User: The target is a DUF4369 domain-containing protein from Bacteroidales, possibly one domain of it.

Target sequence: MKRFKISFLLIFATLAIGISTYAKDKNTTGPTKVYMFGFSASFNDSLIYITDIQAVDSVMIEPKTEFLVGRTAYGNQLQFFLADHKERPNTTCVVFFDKKLENLRKRYNKVMKRYKNSNATILKTLSQDEFRFESEINQVISE

Starting binder: MSEEEIRRFLKTLPGPPILDILEDELEKAYKRGSFNGALEALQILDGIINNQNSERHRRILKRYRRVLLREAVRRFRERLAQ

Predicted complex (target, then binder):
């Protein structure tokens, strides 16, 4: 119990510092284009969804680490789509991204190979006609 | 329960090995020095926990999350000390 309280407080403090840093960083690289795909799974069944690779034209990238600002919000877009249009509530969604299409395609092929060849999973894809990521730039920089 | 026992237990559950993706993302965050990236990777585990039907499985996954968070804090402190 006491160790849980210490860990929880450290998480909260770290998150608050991170949010403040993003809000205060006036020298961040301006909006840029990345390539992105989504991955969805559930621990309650064997069904996997993977989107096609998509370009997202206006995102913010953390300058020193090159991590996508608001990455979880893009994952939530896929989560909400699956809940609303595929009757799959409560999925875990992860977004993969890169500034270079070639790098992301290598990651995409690796993920596809892992799950396409698995007897334990059912793999389905989502085309860009079915689902498109939208930039979260207005949510990230609205401060 | 040791970290290896937790990992072995998790591999017996239905569903894909999404934990390999979690571990890859944590390692990427460590290599790039992004603590926010590590916290976002741990949100993958939060999603898994929230989607469990079994309270026993939920408790085991919460313990695993604490282990991973402690490791993340330790590794980033060591990085800053260099």
């Amino acid at each position: 119990m006491k160790r849980f309280k210490i860990s929880f407080l450290l998480i909260f403090a770290t998150l608050a510092i991170g949010i403040s840093t993003y809000a205060k960083d006036k020298n961040t690289t301006g909006p840029t284009k990345v390539y992105m795909f989504g991955f969805s799974a559930s621990f309650n069944d064997s069904l996997i969804y993977i989107t096609d690779i998509q370009a997202v034209d206006s995102v913010m990238i953390e300058p020193k680490t090159e991590f996508l600002v608001g990455r979880t919000a893009y994952g939530n877009q896929l989560q909400f789509f699956l809940a609303d249009h595929k009757e799959r509530p409560n999925t875990t969604c992860v977004v993969f991204f890169d500034k270079k299409l070639e790098n992301l395609r290598k990651r995409y092929n690796k993920v596809m190979k892992r799950y396409k060849n698995s007897n334990a999973t059912i793999l389905k894809t989502l085309s860009q006609d079915e689902f498109r990521f939208e930039s979260e730039i207005n949510q990230v920089i609205s401060e | 329960m040791s970290e290896e026992e937790i990992r072995r237990f998790l591999k017996t559950l239905p569903g894909p090995p999404i934990l390999d993706i979690l571990e890859d993302e944590l390692e990427k965050a460590y290599k790039r020095g992004s603590f926010n990236g590590a916290l976002e990777a741990l949100q993958i585990l939060d999603g898994i926990i929230n989607n469990q039907n079994s309270e026993r499985h939920r408790r085991i996954l919460k313990r695993y999350r604490r282990v991973l968070l402690r490791e993340a804090v330790r590794r980033f402190r060591e990085r800053l000390a260099q």

Every structure and every change in binding discussed here comes from computation, and no experiment has confirmed any of it. Trial 1 makes T12S+G37Q, the first in helix 1 and the second in helix 3. How does it fare?

Model: Predicted affinity falls, so the starting design stays the best design so far. Neither it nor the variant has a pose that can be trusted, so no contact explains the result. G37Q puts a larger, polar side chain where there was none, while T12S is a small trim, and the trial cannot separate them.

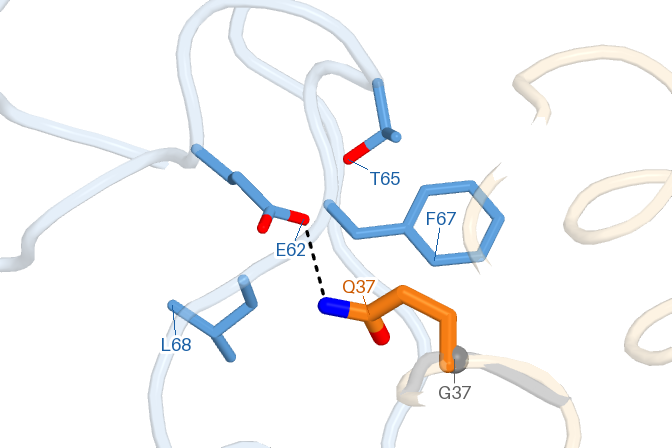
Close-up of G37Q with the old binder laid onto the new pose: old side chain gray, new one orange, and target residues E62, T65, F67 and L68 blue. In every panel, a dashed line is a polar contact in that particular model; the text goes by what most predictions agree on, which may be fewer bonds.

User: Trial 2 returns to the starting design and makes I18V+I44L, in helices 2 and 3. Does swapping one greasy side chain for another matter?

Model: The pair is computed to be unfavorable and is dropped. The binding pose is still uncertain before and after, so the contacts are silent. I18V shortens a hydrophobic side chain and I44L only reshapes one; lost bulk at 18 may be part of the cost, but that is a guess.

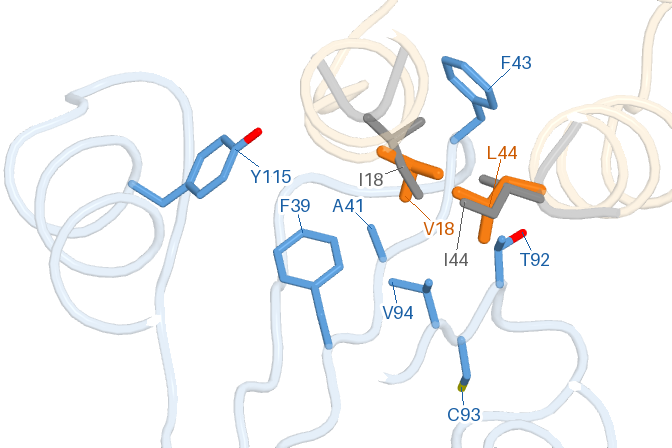
Close-up of I18V and I44L, with target residues F39, A41, F43, T92, C93, V94 and Y115.

User: Trial 3 tries E25Q+L69P on the same starting design. E25 is in helix 2 and L69 in helix 4. What happens?

Model: This is predicted to be harmful, and the starting design remains the best. Again there is no reliable pose to read. E25Q removes a negative charge, and L69P puts a proline inside a helix, which usually strains it. That strain is a plausible cause, though E25Q was not tested alone.

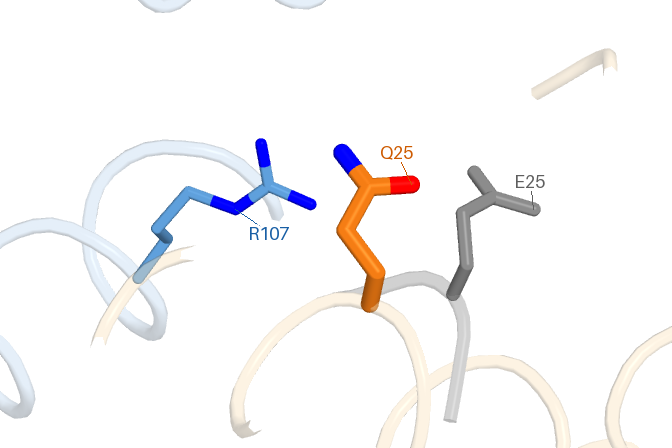
Close-up of E25Q with the old binder laid onto the new pose, and target residue R107.

User: Trial 4 makes three edits to the starting design: I18L in helix 2, F35I in helix 3 and Q52A in a loop. What do they do together?

Model: Predicted affinity rises, and all three are carried forward. The pose now becomes clear enough to read. L18 packs against the target's F39, A41 and T92, and I35 against its L15, A16 and I19, while A52 has no lasting contact. Leucine and isoleucine probably suit these largely nonpolar surfaces, but the trial does not show which edit matters most.

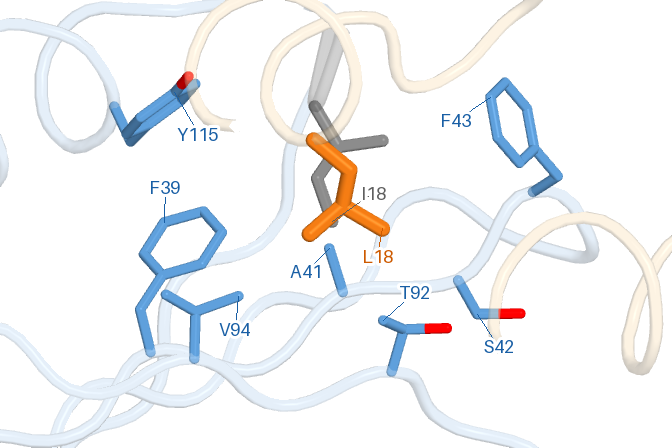
Close-up of I18L, with target residues F39, A41, S42, F43, T92, V94 and Y115.

User: Trial 5 adds E40D+G47N, both in helix 3. E40 hydrogen-bonds to the backbone of the target's R71, and G47 only grazes its T92. Is the exchange worthwhile?

Model: The pair is computed to be favorable and joins the best design so far. D40, one carbon shorter, gives up the hydrogen bond and only brushes the target's L68, R71 and T72. N47 gains a hydrogen bond to T92 and packs on it. That new polar contact likely outweighs the loss at 40, though the edits were not separated.

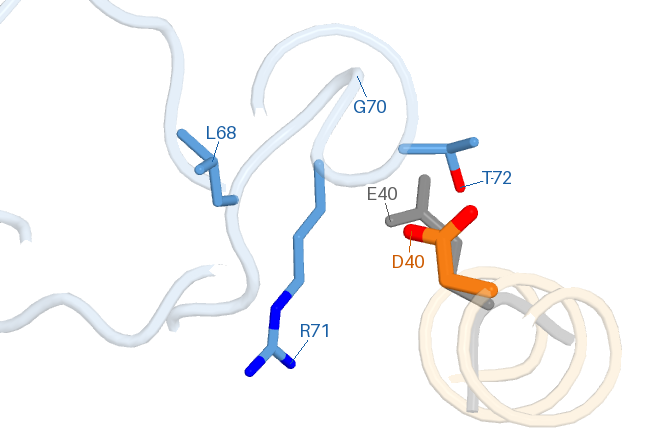
Close-up of E40D, with target residues L68, G70, R71 and T72.

User: Trial 6 makes L19F+N36G. In the best design so far, L19 in helix 2 packs on the target's F43, and N36 in helix 3 hydrogen-bonds to its E62. What changes?

Model: Predicted affinity falls, and neither edit is kept. F19 still packs on F43, but G36 has no side chain to reach E62 and only skims F67. The pose also shifts: A52 and H57 now pack on F43, while I35 loses L15 and N53 trades its backbone hydrogen bond and packing at N44 for a side-chain hydrogen bond. The lost partner for E62 may contribute.

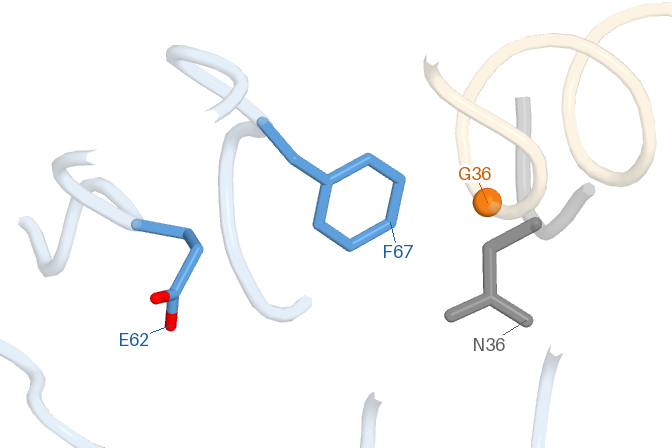
Close-up of N36G, with target residues E62 and F67.

User: Trial 7 makes I21V+E25V, both in helix 2. I21 packs on the target's F39, V94 and F96, and E25 forms salt bridges with its R71 and R107. Can the design spare those charges?

Model: Apparently so: the pair is predicted to be harmless, with affinity about level, and the best design so far stands. V21 keeps V94 and F96 but loses F39, and V25 merely grazes F67 and R71. The salt bridges may therefore be worth little here, unless one edit hides the cost of the other.

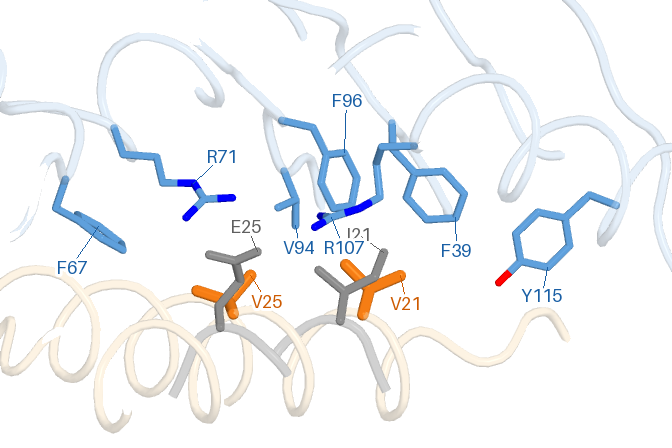
Close-up of I21V and E25V, with target residues F39, F67, R71, V94, F96, R107 and Y115.

User: Trial 8 revisits two positions with L19I+N36D. The starting point still has L19 on the target's F43 and N36 hydrogen-bonded to its E62. How does this version do?

Model: It is computed to be unfavorable and is set aside. I19 has only a light touch on F43, and D36 places a negative charge near the negative E62. Repulsion there is a likely part of the problem, alongside the weaker contact at 19. I35 also loses its packing on the target's L15.

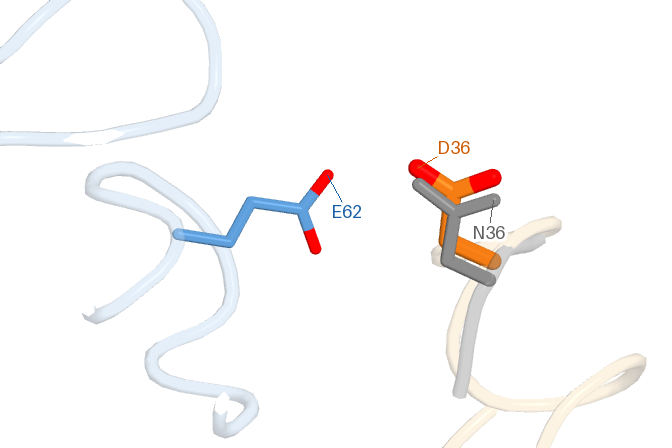
Close-up of N36D, with target residue E62.

User: Trial 9 combines N47T in helix 3, N53H in a loop and V73M in helix 4. N47 hydrogen-bonds to and packs on the target's T92, N53 holds N44 through its backbone and by packing, and V73 packs on I11. What is the result?

Model: Predicted affinity falls sharply, and all three edits are rejected. The variant has no dependable pose, so the fate of each contact is unknown. Three contacting positions change at once, and the trial cannot say which change does the damage.

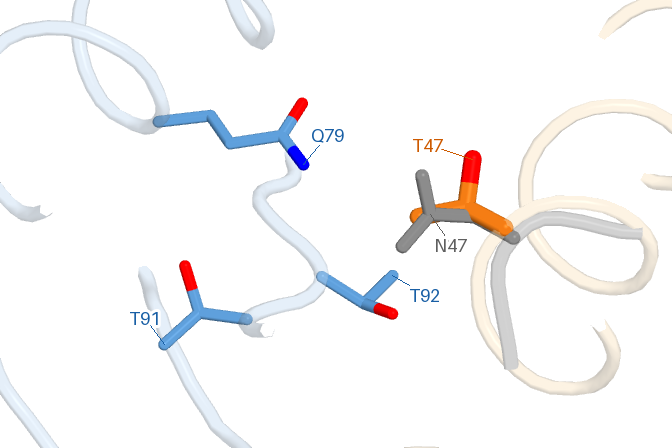
Close-up of N47T, the variant laid onto the earlier design's pose, with target residues Q79, T91 and T92.

User: Trial 10 is a single edit, I35E in helix 3. I35 packs on the target's L15 and I19. What does a charged side chain do there?

Model: Very little: I35E is predicted to be harmless, and the best design so far keeps I35. E35 leaves L15 and I19 and packs on the target's Y22 instead, while L69 elsewhere loses its packing on F8. The new contact may offset the lost ones, so this position seems tolerant.

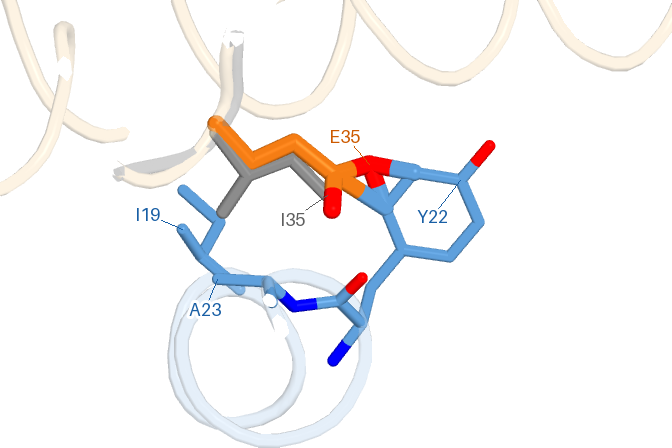
Close-up of I35E with the old binder laid onto the new pose, and target residues I19, Y22 and A23.

User: Trial 11 makes L13F+R32W. L13, in a loop, packs on the target's F43. R32, in helix 2, hydrogen-bonds to the backbone of T65 and packs on T65 and F67. Do the aromatic rings help?

Model: No, the pair is predicted to be harmful and is not carried forward. F13 still packs on F43, and W32 still packs on T65 and F67, but the hydrogen bond to T65's backbone is gone. Losing that polar contact is the clearest candidate cause, though L13F is not cleared.

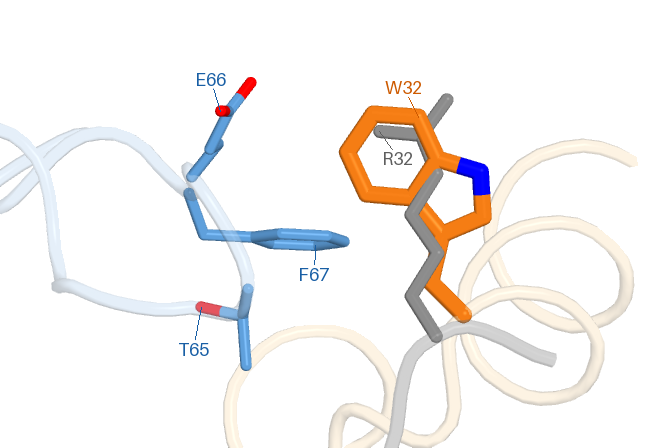
Close-up of R32W, with target residues T65, E66 and F67.

User: Trial 12 makes one edit, E25R in helix 2. E25 has salt bridges with the target's R71 and R107, so this reverses the charge beside two arginines. What is the verdict?

Model: Predicted affinity rises, and R25 enters the best design so far. It does sit near R71 with the same charge, yet it packs on R71 and its side chain hydrogen-bonds to the backbone of V95. Those contacts probably repay the lost salt bridges, and because the edit is alone, the gain belongs to it.

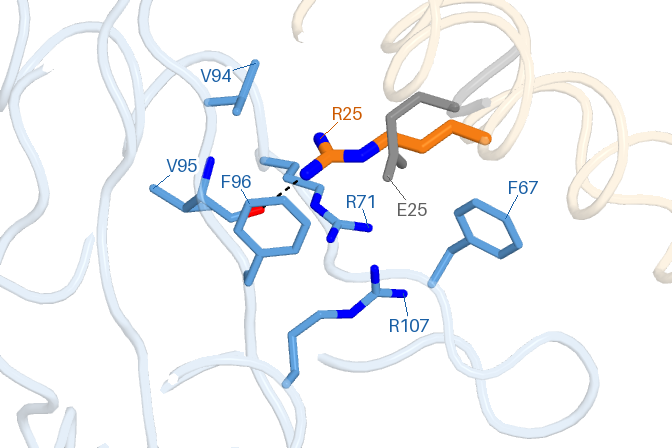
Close-up of E25R, with target residues F67, R71, V94, V95, F96 and R107.

User: Trial 13 makes N47S+N50Y, both in helix 3. N47 hydrogen-bonds to and packs on the target's T92; N50 has no lasting contact. What follows?

Model: The pair is computed to be unfavorable, so both asparagines stay. S47 keeps the hydrogen bond and the packing on T92, and Y50 finds no steady partner either. The listed contacts do not explain the drop.

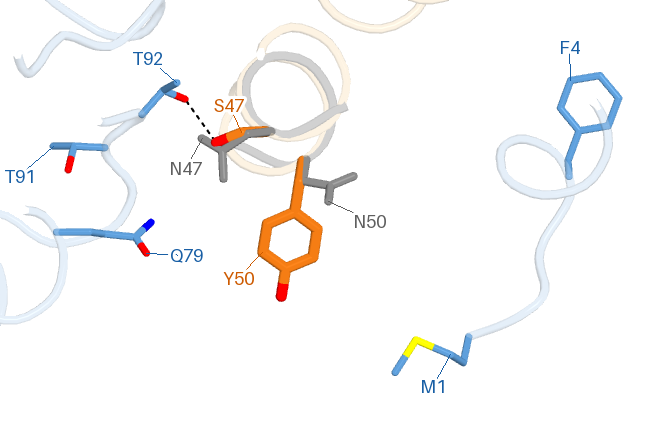
Close-up of N47S and N50Y, with target residues M1, F4, Q79, T91 and T92.

User: Trial 14 makes G15M+D40T. G15, in helix 2, lightly touches the target's S42 and F43, and D40, in helix 3, now hydrogen-bonds to its T72. Does the design tolerate this?

Model: It does not: a large fall in affinity is predicted, and both edits are discarded. No trustworthy pose remains to show why. Methionine brings bulk to a tight-looking contact, and threonine removes a negative charge; either could be at fault.

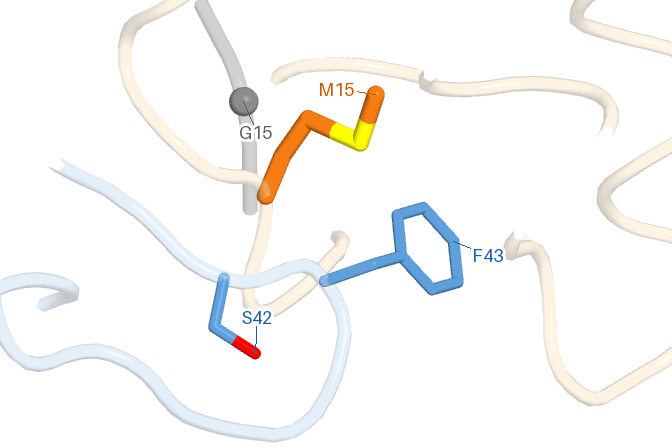
Close-up of G15M, with target residues S42 and F43.

User: Trial 15 makes L13W+D40S. L13 still packs on the target's F43, and D40 still hydrogen-bonds to T72. How does it compare?

Model: This too is predicted to be strongly harmful, and the best design so far is unchanged. The pose is again unreliable. Tryptophan is much bulkier than leucine, and serine lacks aspartate's charge, but the result cannot be assigned to one of them.

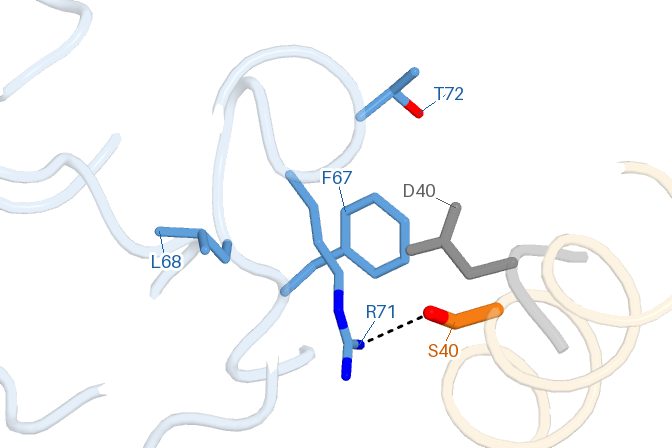
Close-up of D40S, with target residues F67, L68, R71 and T72.

User: Trial 16 tests Q43L alone. The binder's Q43, in helix 3, hydrogen-bonds to the target's T72. Is that bond needed?

Model: Seemingly not. Predicted affinity barely moves, and Q43 is retained. L43 cannot make the hydrogen bond and only grazes T72, which suggests that this bond adds little.

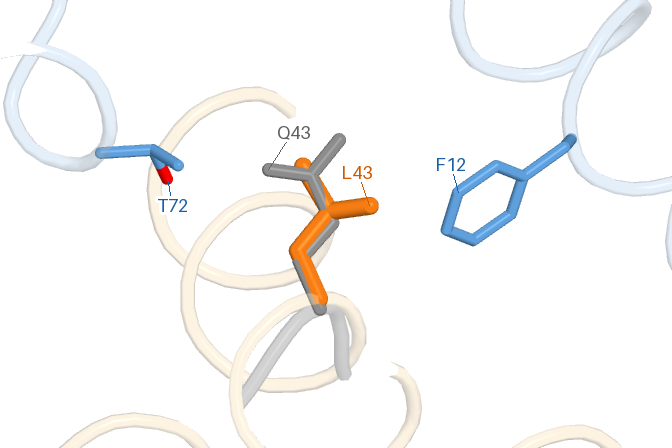
Close-up of Q43L, with target residues F12 and T72.

User: Trial 17 makes P16A+G37M. P16, in helix 2, has no lasting contact, and G37, in helix 3, just touches the target's F67. What do the two do?

Model: Predicted affinity rises by a large margin, and both edits are adopted. M37 packs on F67, a nonpolar match that likely helps, and A16 lightly touches F43. The pose shifts too: P14 packs on D45, G15 pairs backbone to backbone with S42, and D40 packs on F67, while R25 loses its packing on R71 and K28 and A29 lose F67. The shares of the two edits remain unknown.

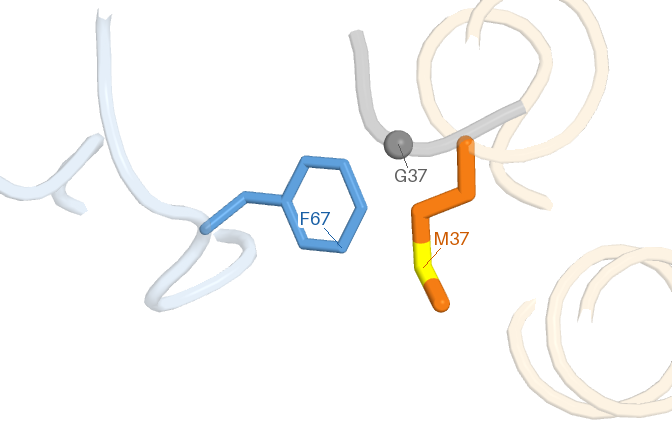
Close-up of G37M, with target residue F67.

User: Which design is the overall best, and what does it carry?

Model: It is the one from trial 17, predicted to bind far better than the start. It carries P16A, I18L, E25R, F35I, G37M, E40D, G47N and Q52A, and its modelled interface is confident.

Final binder: MSEEEIRRFLKTLPGAPLLDILEDRLEKAYKRGSINMALDALQILDNIINNANSERHRRILKRYRRVLLREAVRRFRERLAQ

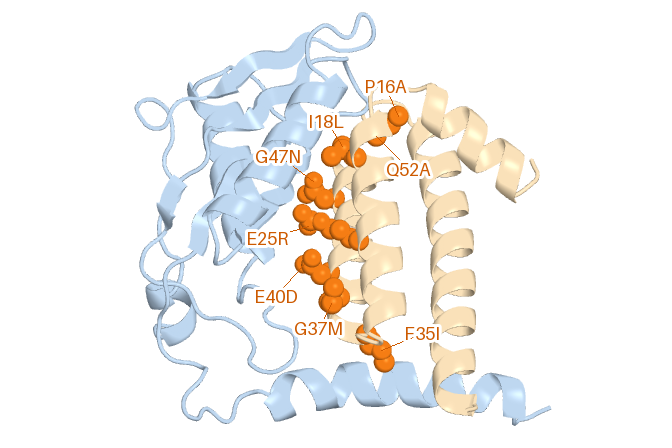
The whole final complex, target pale blue and binder pale orange, with the side chains that differ from the start as orange spheres.

User: So what does this target want from a binder?

Model: The predictions favor a nonpolar face on helix 2. P17, L18 and I21 cover the target's F39, A41, I48, V94 and F96, while L13 and L19 pack on F43. Leucine is the best choice seen at 13, 18 and 19, though the alternatives were always tested alongside other edits.

Around that face, they favor well-placed polar contacts. R25 and R32 reach the backbones of V95 and T65, D20 pairs with R114, and N47 holds T92. N51 and N53 hold the loop at N44. D40 forms a salt bridge with R71 in the final model, and both trials that removed its charge fared much worse, each with a second edit. At 37, methionine suits F67; glutamine there came with a loss, in a different background.

What the predictions advise against is an acid at 36 near E62, bulk at 15, and giving up R32's hydrogen bond, all with the caution that paired edits demand. Positions 35 and 43 look forgiving. Charge matching alone is a poor guide: at 25, arginine beat glutamate despite the target's arginines nearby.